# Fitting an antibody to a helical patch of bacterial ferritin

A surface that mixes greasy, polar and charged side chains poses a chemical problem: a binder must cover the greasy parts without stranding the others away from water. This site on bacterial ferritin, an iron-storage protein, is such a surface, with methionine, leucine and isoleucine lying among amides, hydroxyls and a lysine.

Target sequence: MADKEQLIAKLQEIVTAVFQQADGHALQSRIFASQGLTKLEEKYAEHAEEEREYATKCIDRILDLGGEVNNEAKTATPTYTDALEWVKYDLQVSRDGLAWLKDIVELAKDDYTTYDLLKDYYKDEEEDMYWGEQQLELIEKIGVTNWYMLQI

Starting antibody Fv: VH: QVQLQQSGPRLVRPSQTLSLTCAISGDSVSSRTLIWSWIRQSPSRGLEWLGRTFYIRRWHNDYAVSVKSRITVNPDTSRNQFTLQLNSVTPEDTALYYCARGDLHLSLFAFDYWGQGTLVTVSS VL: QSALTQPASVSGSPGQSITISCTGTSSDIVYFDWVSWYQQHPDKAPKVLLYDVSKRFSGVSSRFSGSKSGNTASLTISGLQAEDQADYHCSSFSIDENIVFGGGTKLTVL

This is the structural model for those sequences.
Amino acid sequence: MADKEQLIAKLQEIVTAVFQQADGHALQSRIFASQGLTKLEEKYAEHAEEEREYATKCIDRILDLGGEVNNEAKTATPTYTDALEWVKYDLQVSRDGLAWLKDIVELAKDDYTTYDLLKDYYKDEEEDMYWGEQQLELIEKIGVTNWYMLQI
Amino acid sequence: QVQLQQSGPRLVRPSQTLSLTCAISGDSVSSRTLIWSWIRQSPSRGLEWLGRTFYIRRWHNDYAVSVKSRITVNPDTSRNQFTLQLNSVTPEDTALYYCARGDLHLSLFAFDYWGQGTLVTVSS
Amino acid sequence: QSALTQPASVSGSPGQSITISCTGTSSDIVYFDWVSWYQQHPDKAPKVLLYDVSKRFSGVSSRFSGSKSGNTASLTISGLQAEDQADYHCSSFSIDENIVFGGGTKLTVL
Repeated sequence: MADKEQLIAKLQEIVTAVFQQADGHALQSRIFASQGLTKLEEKYAEHAEEEREYATKCIDRILDLGGEVNNEAKTATPTYTDALEWVKYDLQVSRDGLAWLKDIVELAKDDYTTYDLLKDYYKDEEEDMYWGEQQLELIEKIGVTNWYMLQI
Repeated sequence: QVQLQQSGPRLVRPSQTLSLTCAISGDSVSSRTLIWSWIRQSPSRGLEWLGRTFYIRRWHNDYAVSVKSRITVNPDTSRNQFTLQLNSVTPEDTALYYCARGDLHLSLFAFDYWGQGTLVTVSS
Repeated sequence: QSALTQPASVSGSPGQSITISCTGTSSDIVYFDWVSWYQQHPDKAPKVLLYDVSKRFSGVSSRFSGSKSGNTASLTISGLQAEDQADYHCSSFSIDENIVFGGGTKLTVL
């Protein structure tokens, strides 16, 4: 059973990681905008806003638990001019993120409010992984040139 | 008003290169949302898509498998046109050749404007 | 040898409805939502009627409608008119061949 200090520490890890990813997705959205890839632009702009919303919920939960929230140093995330290479990268990020988040969800099991919040986030991340897998499967079927044109 | 005007020789000898030009008015060949294709029609094969060129940040080409080793489709932005080159032609390449426009805002694979057609005969 | 099969000919009387089918291989089923239909009168270039299965191109009569069921797309012409006598072509995407056309259907209005 996790105590409040342990939950607060894990929620802070999520806040830091999710804001890092939100900024990365927002930057990548602008790269896609400059390339005229409107579907990818909109997809990742929306994704960045959803991530900020989950980070905000985690922040609010830290404060409800009596903790302090910090603006921690973040790690650089790559950007890609090649949309296919971006999708491959982002899919792997989602896979790694789900594995990492699963352990935190289990840790929060006896705090129903935190558990419910983190399960919703896990489900959303799993949907992002499925979308990435579906894109790679589509590329295999129709080729990268046709997939690229679908993103305009 | 969009128009596609074709030009080029109507008779080509076997083993030579078939070359056709499609001049565009009312649009830019370098538009990010437009796709420029060549399609041919013969009694034995019907309509047959040959290849396309389009501009998204850079020029891209895509060719039908049946002609991929012999075909080149090139844009010419200074003249607002695009060309077909088909190498090593045989009598089986005798067909009515069309250029055609696609518009990604409408459909990925539809052709909304067509040139007038050029009957090319491959014969000695 | 097209990946899309159409009947060679169909016929109908003025005022009737007719349907022209376009059947793909199993490799094309996922992508049949990209079906287009073209009308071609003698000595004329094809003219787009429908795209994305059922969407009418600007200025095309509502007498032309499209549908898809499983591996088959259909063009329906209601209130058949003499001017509808033409060749009709479907097109779509094939995994192996990219953009493909059906063999064409000659519509005769009796």

Antibody residues carry the label VH or VL, and the others belong to ferritin. Numbering runs sequentially along each chain. Every structure here, and every gain, loss or tie in binding, is a computed estimate rather than a measurement.

At the start, the VH loops touch ferritin Q35, T145, N146, M149 and I152, while the VL loops meet K141, I142 and L150. Each candidate is made from the baseline, the best design so far, and compared with it.

1. Q: Does VH R52Q leave predicted binding unchanged? A: No, predicted binding goes down. In the baseline, this CDR-H2 arginine donates a hydrogen bond to ferritin N146. Glutamine is shorter and uncharged, so it may be a poor substitute in that pairing. The candidate cannot be placed reliably on the target, which leaves its contacts unknown. VH R52 stays.

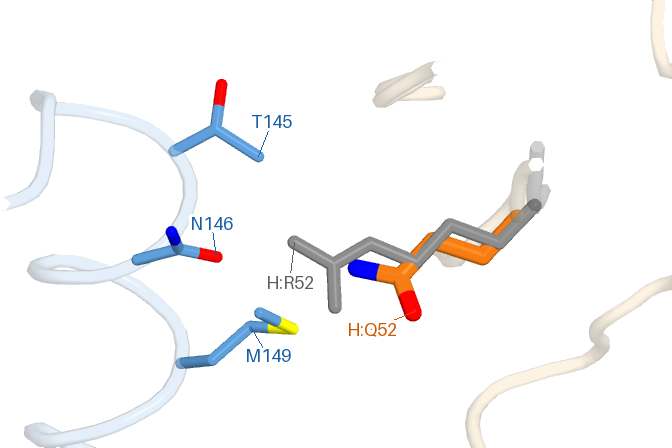
VH R52Q near ferritin T145, N146 and M149, with the old side chain gray, the new one orange and the target residues blue. In every panel, a dashed line is a polar contact in that particular model; a bond that most other predictions lack is treated as absent in the text.

2. Q: Do VL F93R, I95V and N98D together sacrifice predicted binding strength? A: Yes, modelled strength is lost. These CDR-L3 positions begin with VL F93 against ferritin I142, VL I95 against K141 and VL N98 grazing N146. Putting a charge beside the nonpolar I142 is a plausible cost, but the new pose is uncertain and no single swap can be blamed. None is kept.

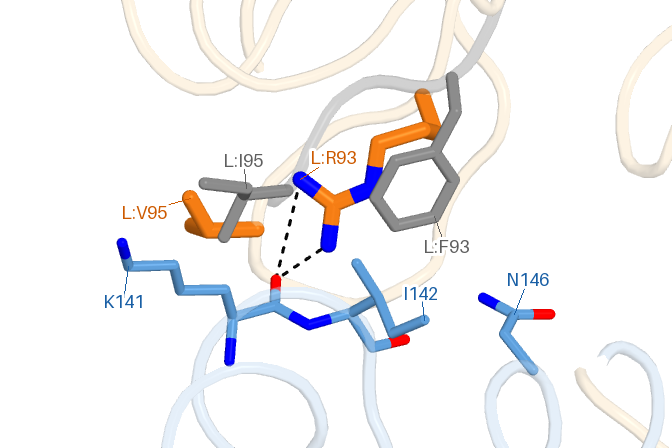
VL F93R and I95V near ferritin K141, I142 and N146.

3. Q: Would a candidate with VH R32F, VH R57K and VL F93Y be expected to bind less well than the baseline? A: No, it is expected to bind about as well. In CDR-H1, VH R32 only brushes ferritin G36 and I152, whereas phenylalanine rests against I152. VH K57 keeps the contact with Q35, and VL Y93 keeps that with I142. The swaps may each matter little, or their effects may cancel. The baseline stands.

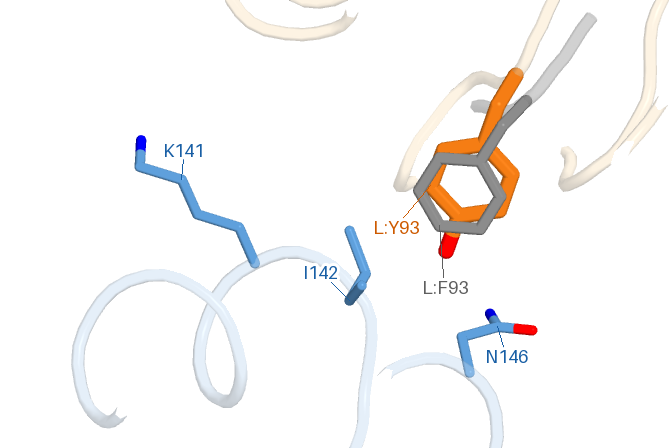
VL F93Y near ferritin K141, I142 and N146.

4. Q: Is VH I56M predicted to strengthen or weaken binding? A: Neither; predicted binding stays about the same. The CDR-H2 isoleucine touches ferritin I152, and the longer, more flexible methionine also reaches Y148 and M149. The contacts do not explain why this wider reach brings no benefit. Isoleucine remains.

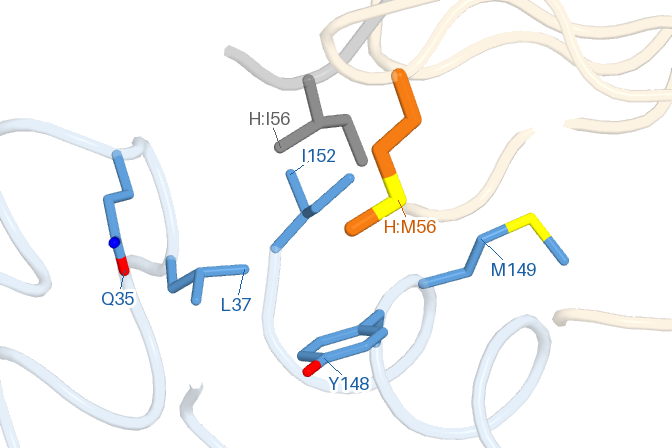
VH I56M among ferritin Q35, L37, Y148, M149 and I152.

5. Q: Do VH R52W, VH I56L and VL F93L leave computed binding unchanged? A: No, computed binding falls. The original residues supply a hydrogen bond to ferritin N146 and nonpolar contacts with I152 and I142, respectively. No trustworthy arrangement emerges for their replacements. Losing the arginine may contribute, as in candidate 1, but the two leucines also reshape the binding surface. All three swaps are dropped.

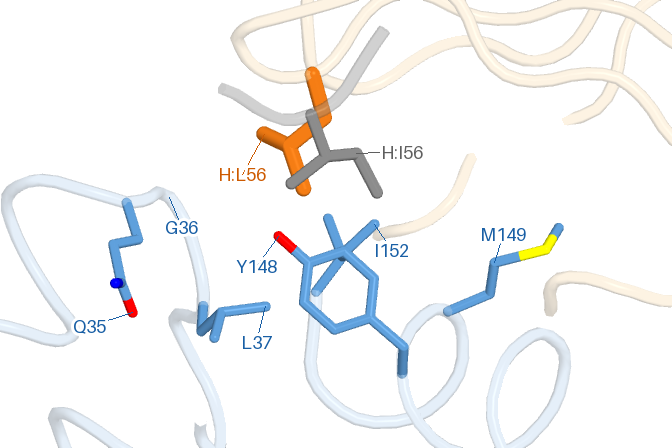
VH I56L among ferritin Q35, G36, L37, Y148, M149 and I152.

6. Q: Does VH R57I sacrifice predicted binding strength? A: No, predicted strength improves. The CDR-H2 arginine lies against ferritin Q35, and isoleucine keeps that contact while adding L37 in the adjoining loop. A compact hydrocarbon probably suits this leucine better than a long, charged side chain does. Nearby, VH H60 now touches T145 and the framework residue VH D62 forms a hydrogen bond with it, so some of the gain may come from a shift in seating. VH I57 enters the baseline.

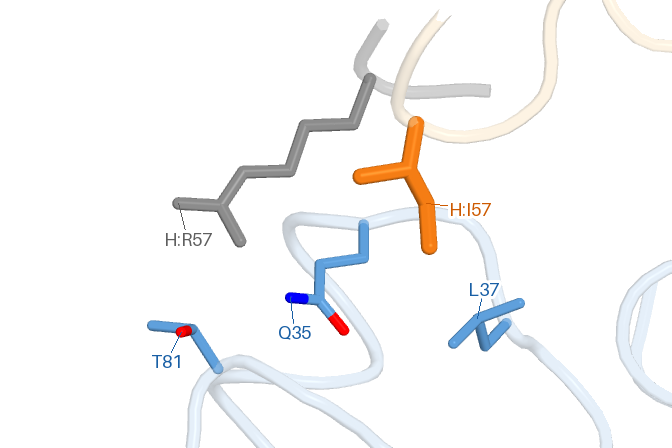
VH R57I near ferritin Q35, L37 and T81.

7. Q: Would the VL Y31E candidate be expected to bind less well than the baseline? A: No, it is expected to bind better. This CDR-L1 tyrosine touches ferritin K141 in the starting design but has no stable partner in the current baseline. Glutamate lies along K141 and forms a salt bridge with it, so the pairing of opposite charges is the likely benefit. Elsewhere, VH I57 reaches Y148, VH L104 meets I152 and VL N98 makes a hydrogen bond to N146. VL E31 is carried forward.

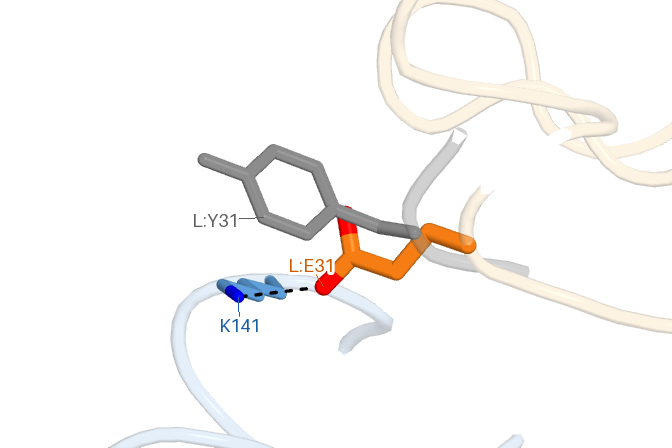
VL Y31E beside ferritin K141.

8. Q: Are VH I57V, VH L104V and VL V30G together predicted to strengthen or weaken binding? A: They are predicted to strengthen it. VH V57 keeps ferritin Q35 and L37 but releases Y148, and VH V104 in CDR-H3 still covers M149 and I152. VL position 30 in CDR-L1 has no lasting contact before or after. VH H105 gains I152, and VL F32 and VL I95 gain K141, although VL N98 loses its hydrogen bond to N146. Smaller side chains may let the loops settle closer, but the credit belongs to the set. All three join the baseline.

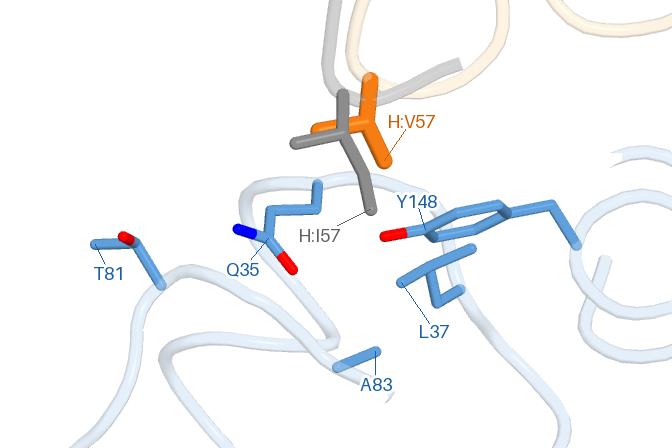
VH I57V near ferritin Q35, L37, T81, A83 and Y148.

9. Q: Does VH L108T leave modelled binding unchanged? A: Yes, modelled binding is essentially unchanged. The CDR-H3 leucine spans ferritin M149 and L150, while the smaller, more polar threonine touches only M149. The hydrogen bond from VL N98 to N146 returns and may offset the lost contact. The baseline keeps leucine.

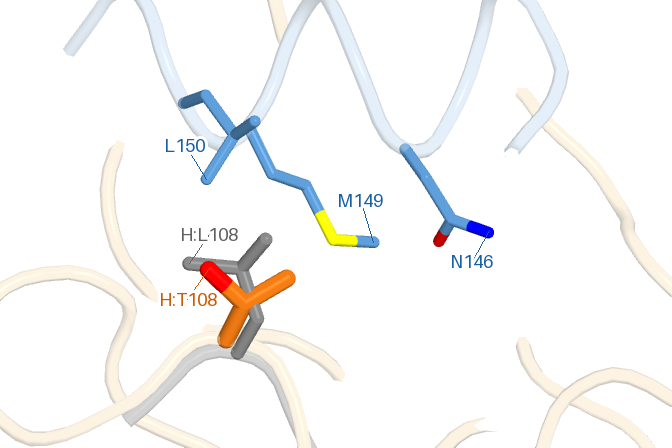
VH L108T near ferritin N146, M149 and L150.

10. Q: Does VL F93Y alone sacrifice predicted binding strength? A: Yes, predicted strength drops. Tyrosine preserves the ring's contact with ferritin I142 and adds hydrogen bonding to the backbone of K141 and I142, so contacts alone do not explain the loss. Perhaps taking the hydroxyl out of water costs more than the new bonding repays. Candidate 3 carries the same swap without a net loss, but with other swaps and on a different baseline. VL F93 stays.

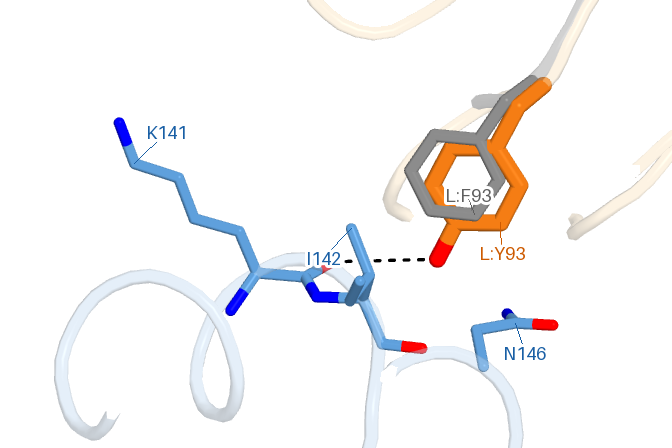
VL F93Y beside ferritin K141, I142 and N146.

11. Q: Would a candidate with VH V57L, VL E31D and VL I95R be expected to bind less well than the baseline? A: Yes, less well, by prediction. VH L57 holds ferritin Q35 but loses L37. VL D31, one carbon shorter than glutamate, no longer bridges to K141, and VL R95 still touches that lysine but brings a positive charge of its own. VH H60 also loses Y148, and VL F32 loses L138. Shape, reach and charge could each contribute, and none of the swaps is kept.

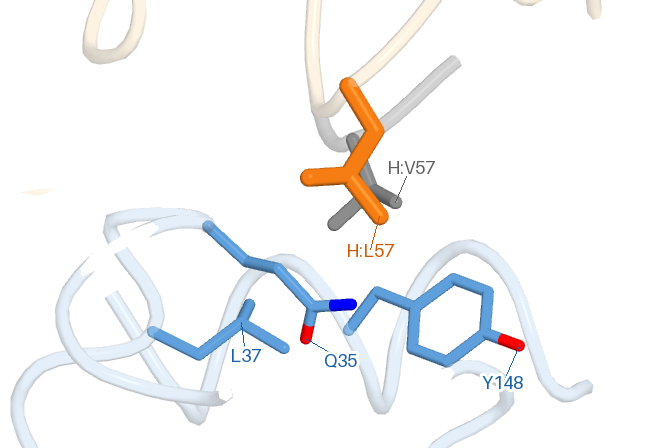
VH V57L near ferritin Q35, L37 and Y148.

12. Q: Is VH R58K predicted to strengthen or weaken binding? A: Neither; the prediction is about level. This CDR-H2 arginine only skims ferritin Y148, and lysine keeps the charge without finding a consistent partner. There seems to be little contact here to lose, and the baseline is unchanged.

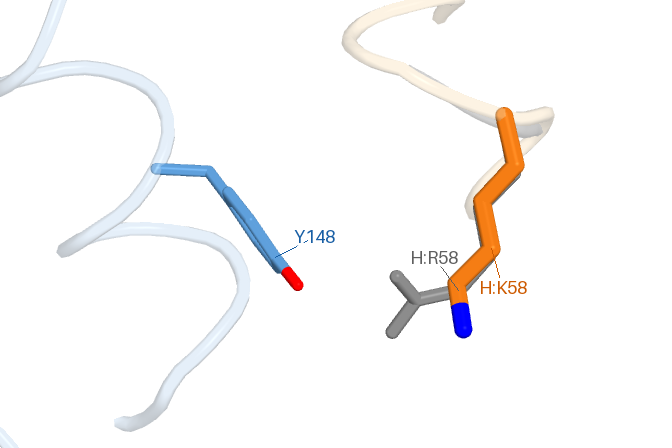
VH R58K near ferritin Y148.

13. Q: Does VL F93M leave computed binding unchanged? A: No, computed binding goes down. Both side chains sit against ferritin I142, so the contacts give no clear reason. A flat, rigid ring may fill this space better than a flexible chain, even a hydrophobic one. Phenylalanine is retained.

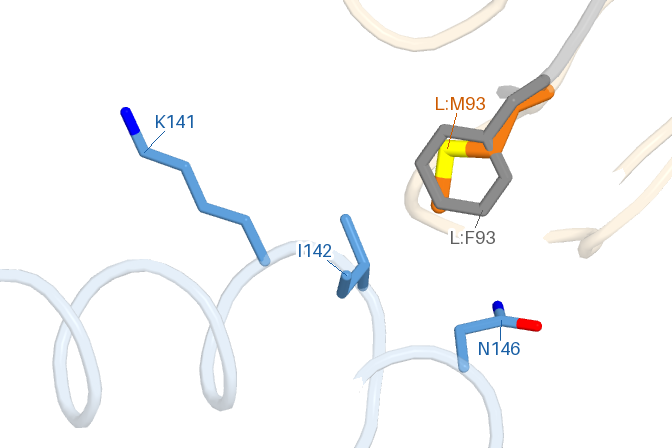
VL F93M near ferritin K141, I142 and N146.

14. Q: Does VH R58N sacrifice predicted binding strength? A: No, predicted strength is roughly preserved. Asparagine gives up both the positive charge and the glancing contact with ferritin Y148. Together with the lysine result, this suggests that neither length nor charge matters much here. The baseline keeps arginine.

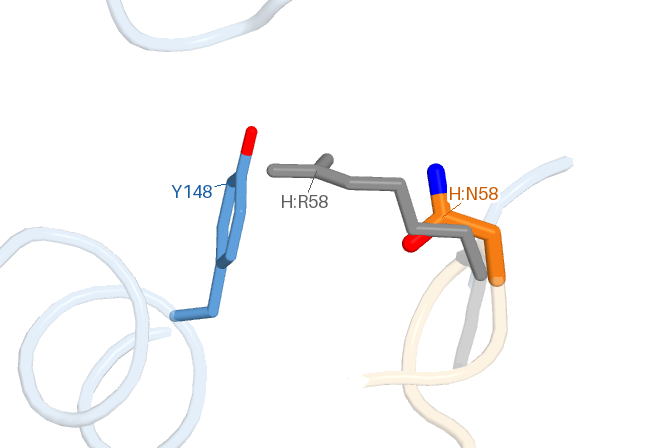
VH R58N near ferritin Y148.

15. Q: Would the VL E31K candidate be expected to bind less well than the baseline? A: Yes, it is expected to bind less well. The salt bridge with ferritin K141 gives way to two positive charges close together, which probably repel. VL F32 also loses L138 and K141, and VH H105 loses I152, suggesting that the disturbance spreads across both chains. VL E31 stays.

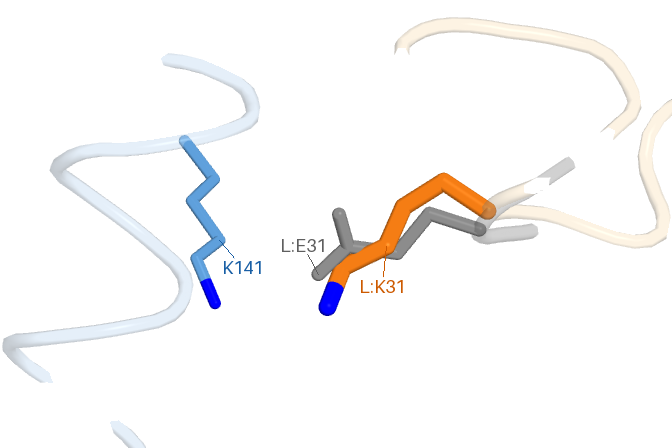
VL E31K beside ferritin K141.

The best design overall is candidate 8, which differs from the start by VH R57V, VH L104V, VL V30G and VL Y31E. Its predicted binding is far better than that of the starting design, and its interface is modelled with moderate confidence.

Final antibody Fv: VH: QVQLQQSGPRLVRPSQTLSLTCAISGDSVSSRTLIWSWIRQSPSRGLEWLGRTFYIVRWHNDYAVSVKSRITVNPDTSRNQFTLQLNSVTPEDTALYYCARGDVHLSLFAFDYWGQGTLVTVSS VL: QSALTQPASVSGSPGQSITISCTGTSSDIGEFDWVSWYQQHPDKAPKVLLYDVSKRFSGVSSRFSGSKSGNTASLTISGLQAEDQADYHCSSFSIDENIVFGGGTKLTVL

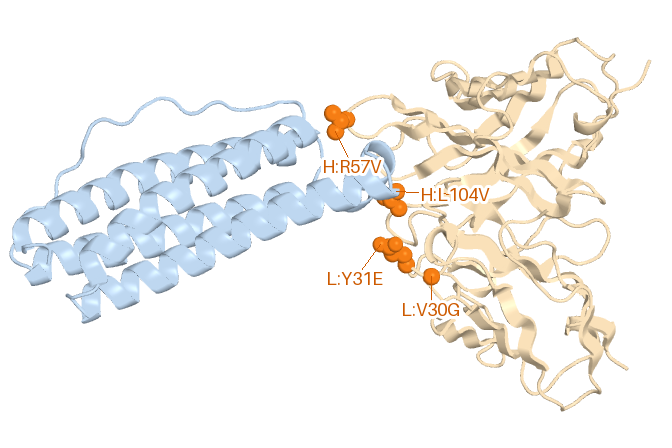
The whole final complex, with ferritin pale blue, the antibody pale orange and the side chains that differ from the start as orange spheres.

The predictions favor a largely nonpolar cover with a few well-placed polar partners. VH I35, F54, I56, V104, H105 and L108 cover ferritin M149, L150 and I152, while VL F32, W34 and F93 gather around ferritin I142. The preferred polar partners are glutamate at VL 31 for ferritin K141 and arginine at VH 52 for ferritin N146, with VH D62 also bonding to ferritin T145. VH 57 does best with a compact, branched hydrocarbon, isoleucine or valine, against ferritin Q35 and L37, and VL 93 with a plain phenylalanine ring.

VH 56, 58 and 108 tolerate the single swaps tried. The predictions argue against a positive charge at VL 31, against replacing VH R52 or VL F93, and against assuming that an extra contact or hydrogen bond must improve a design.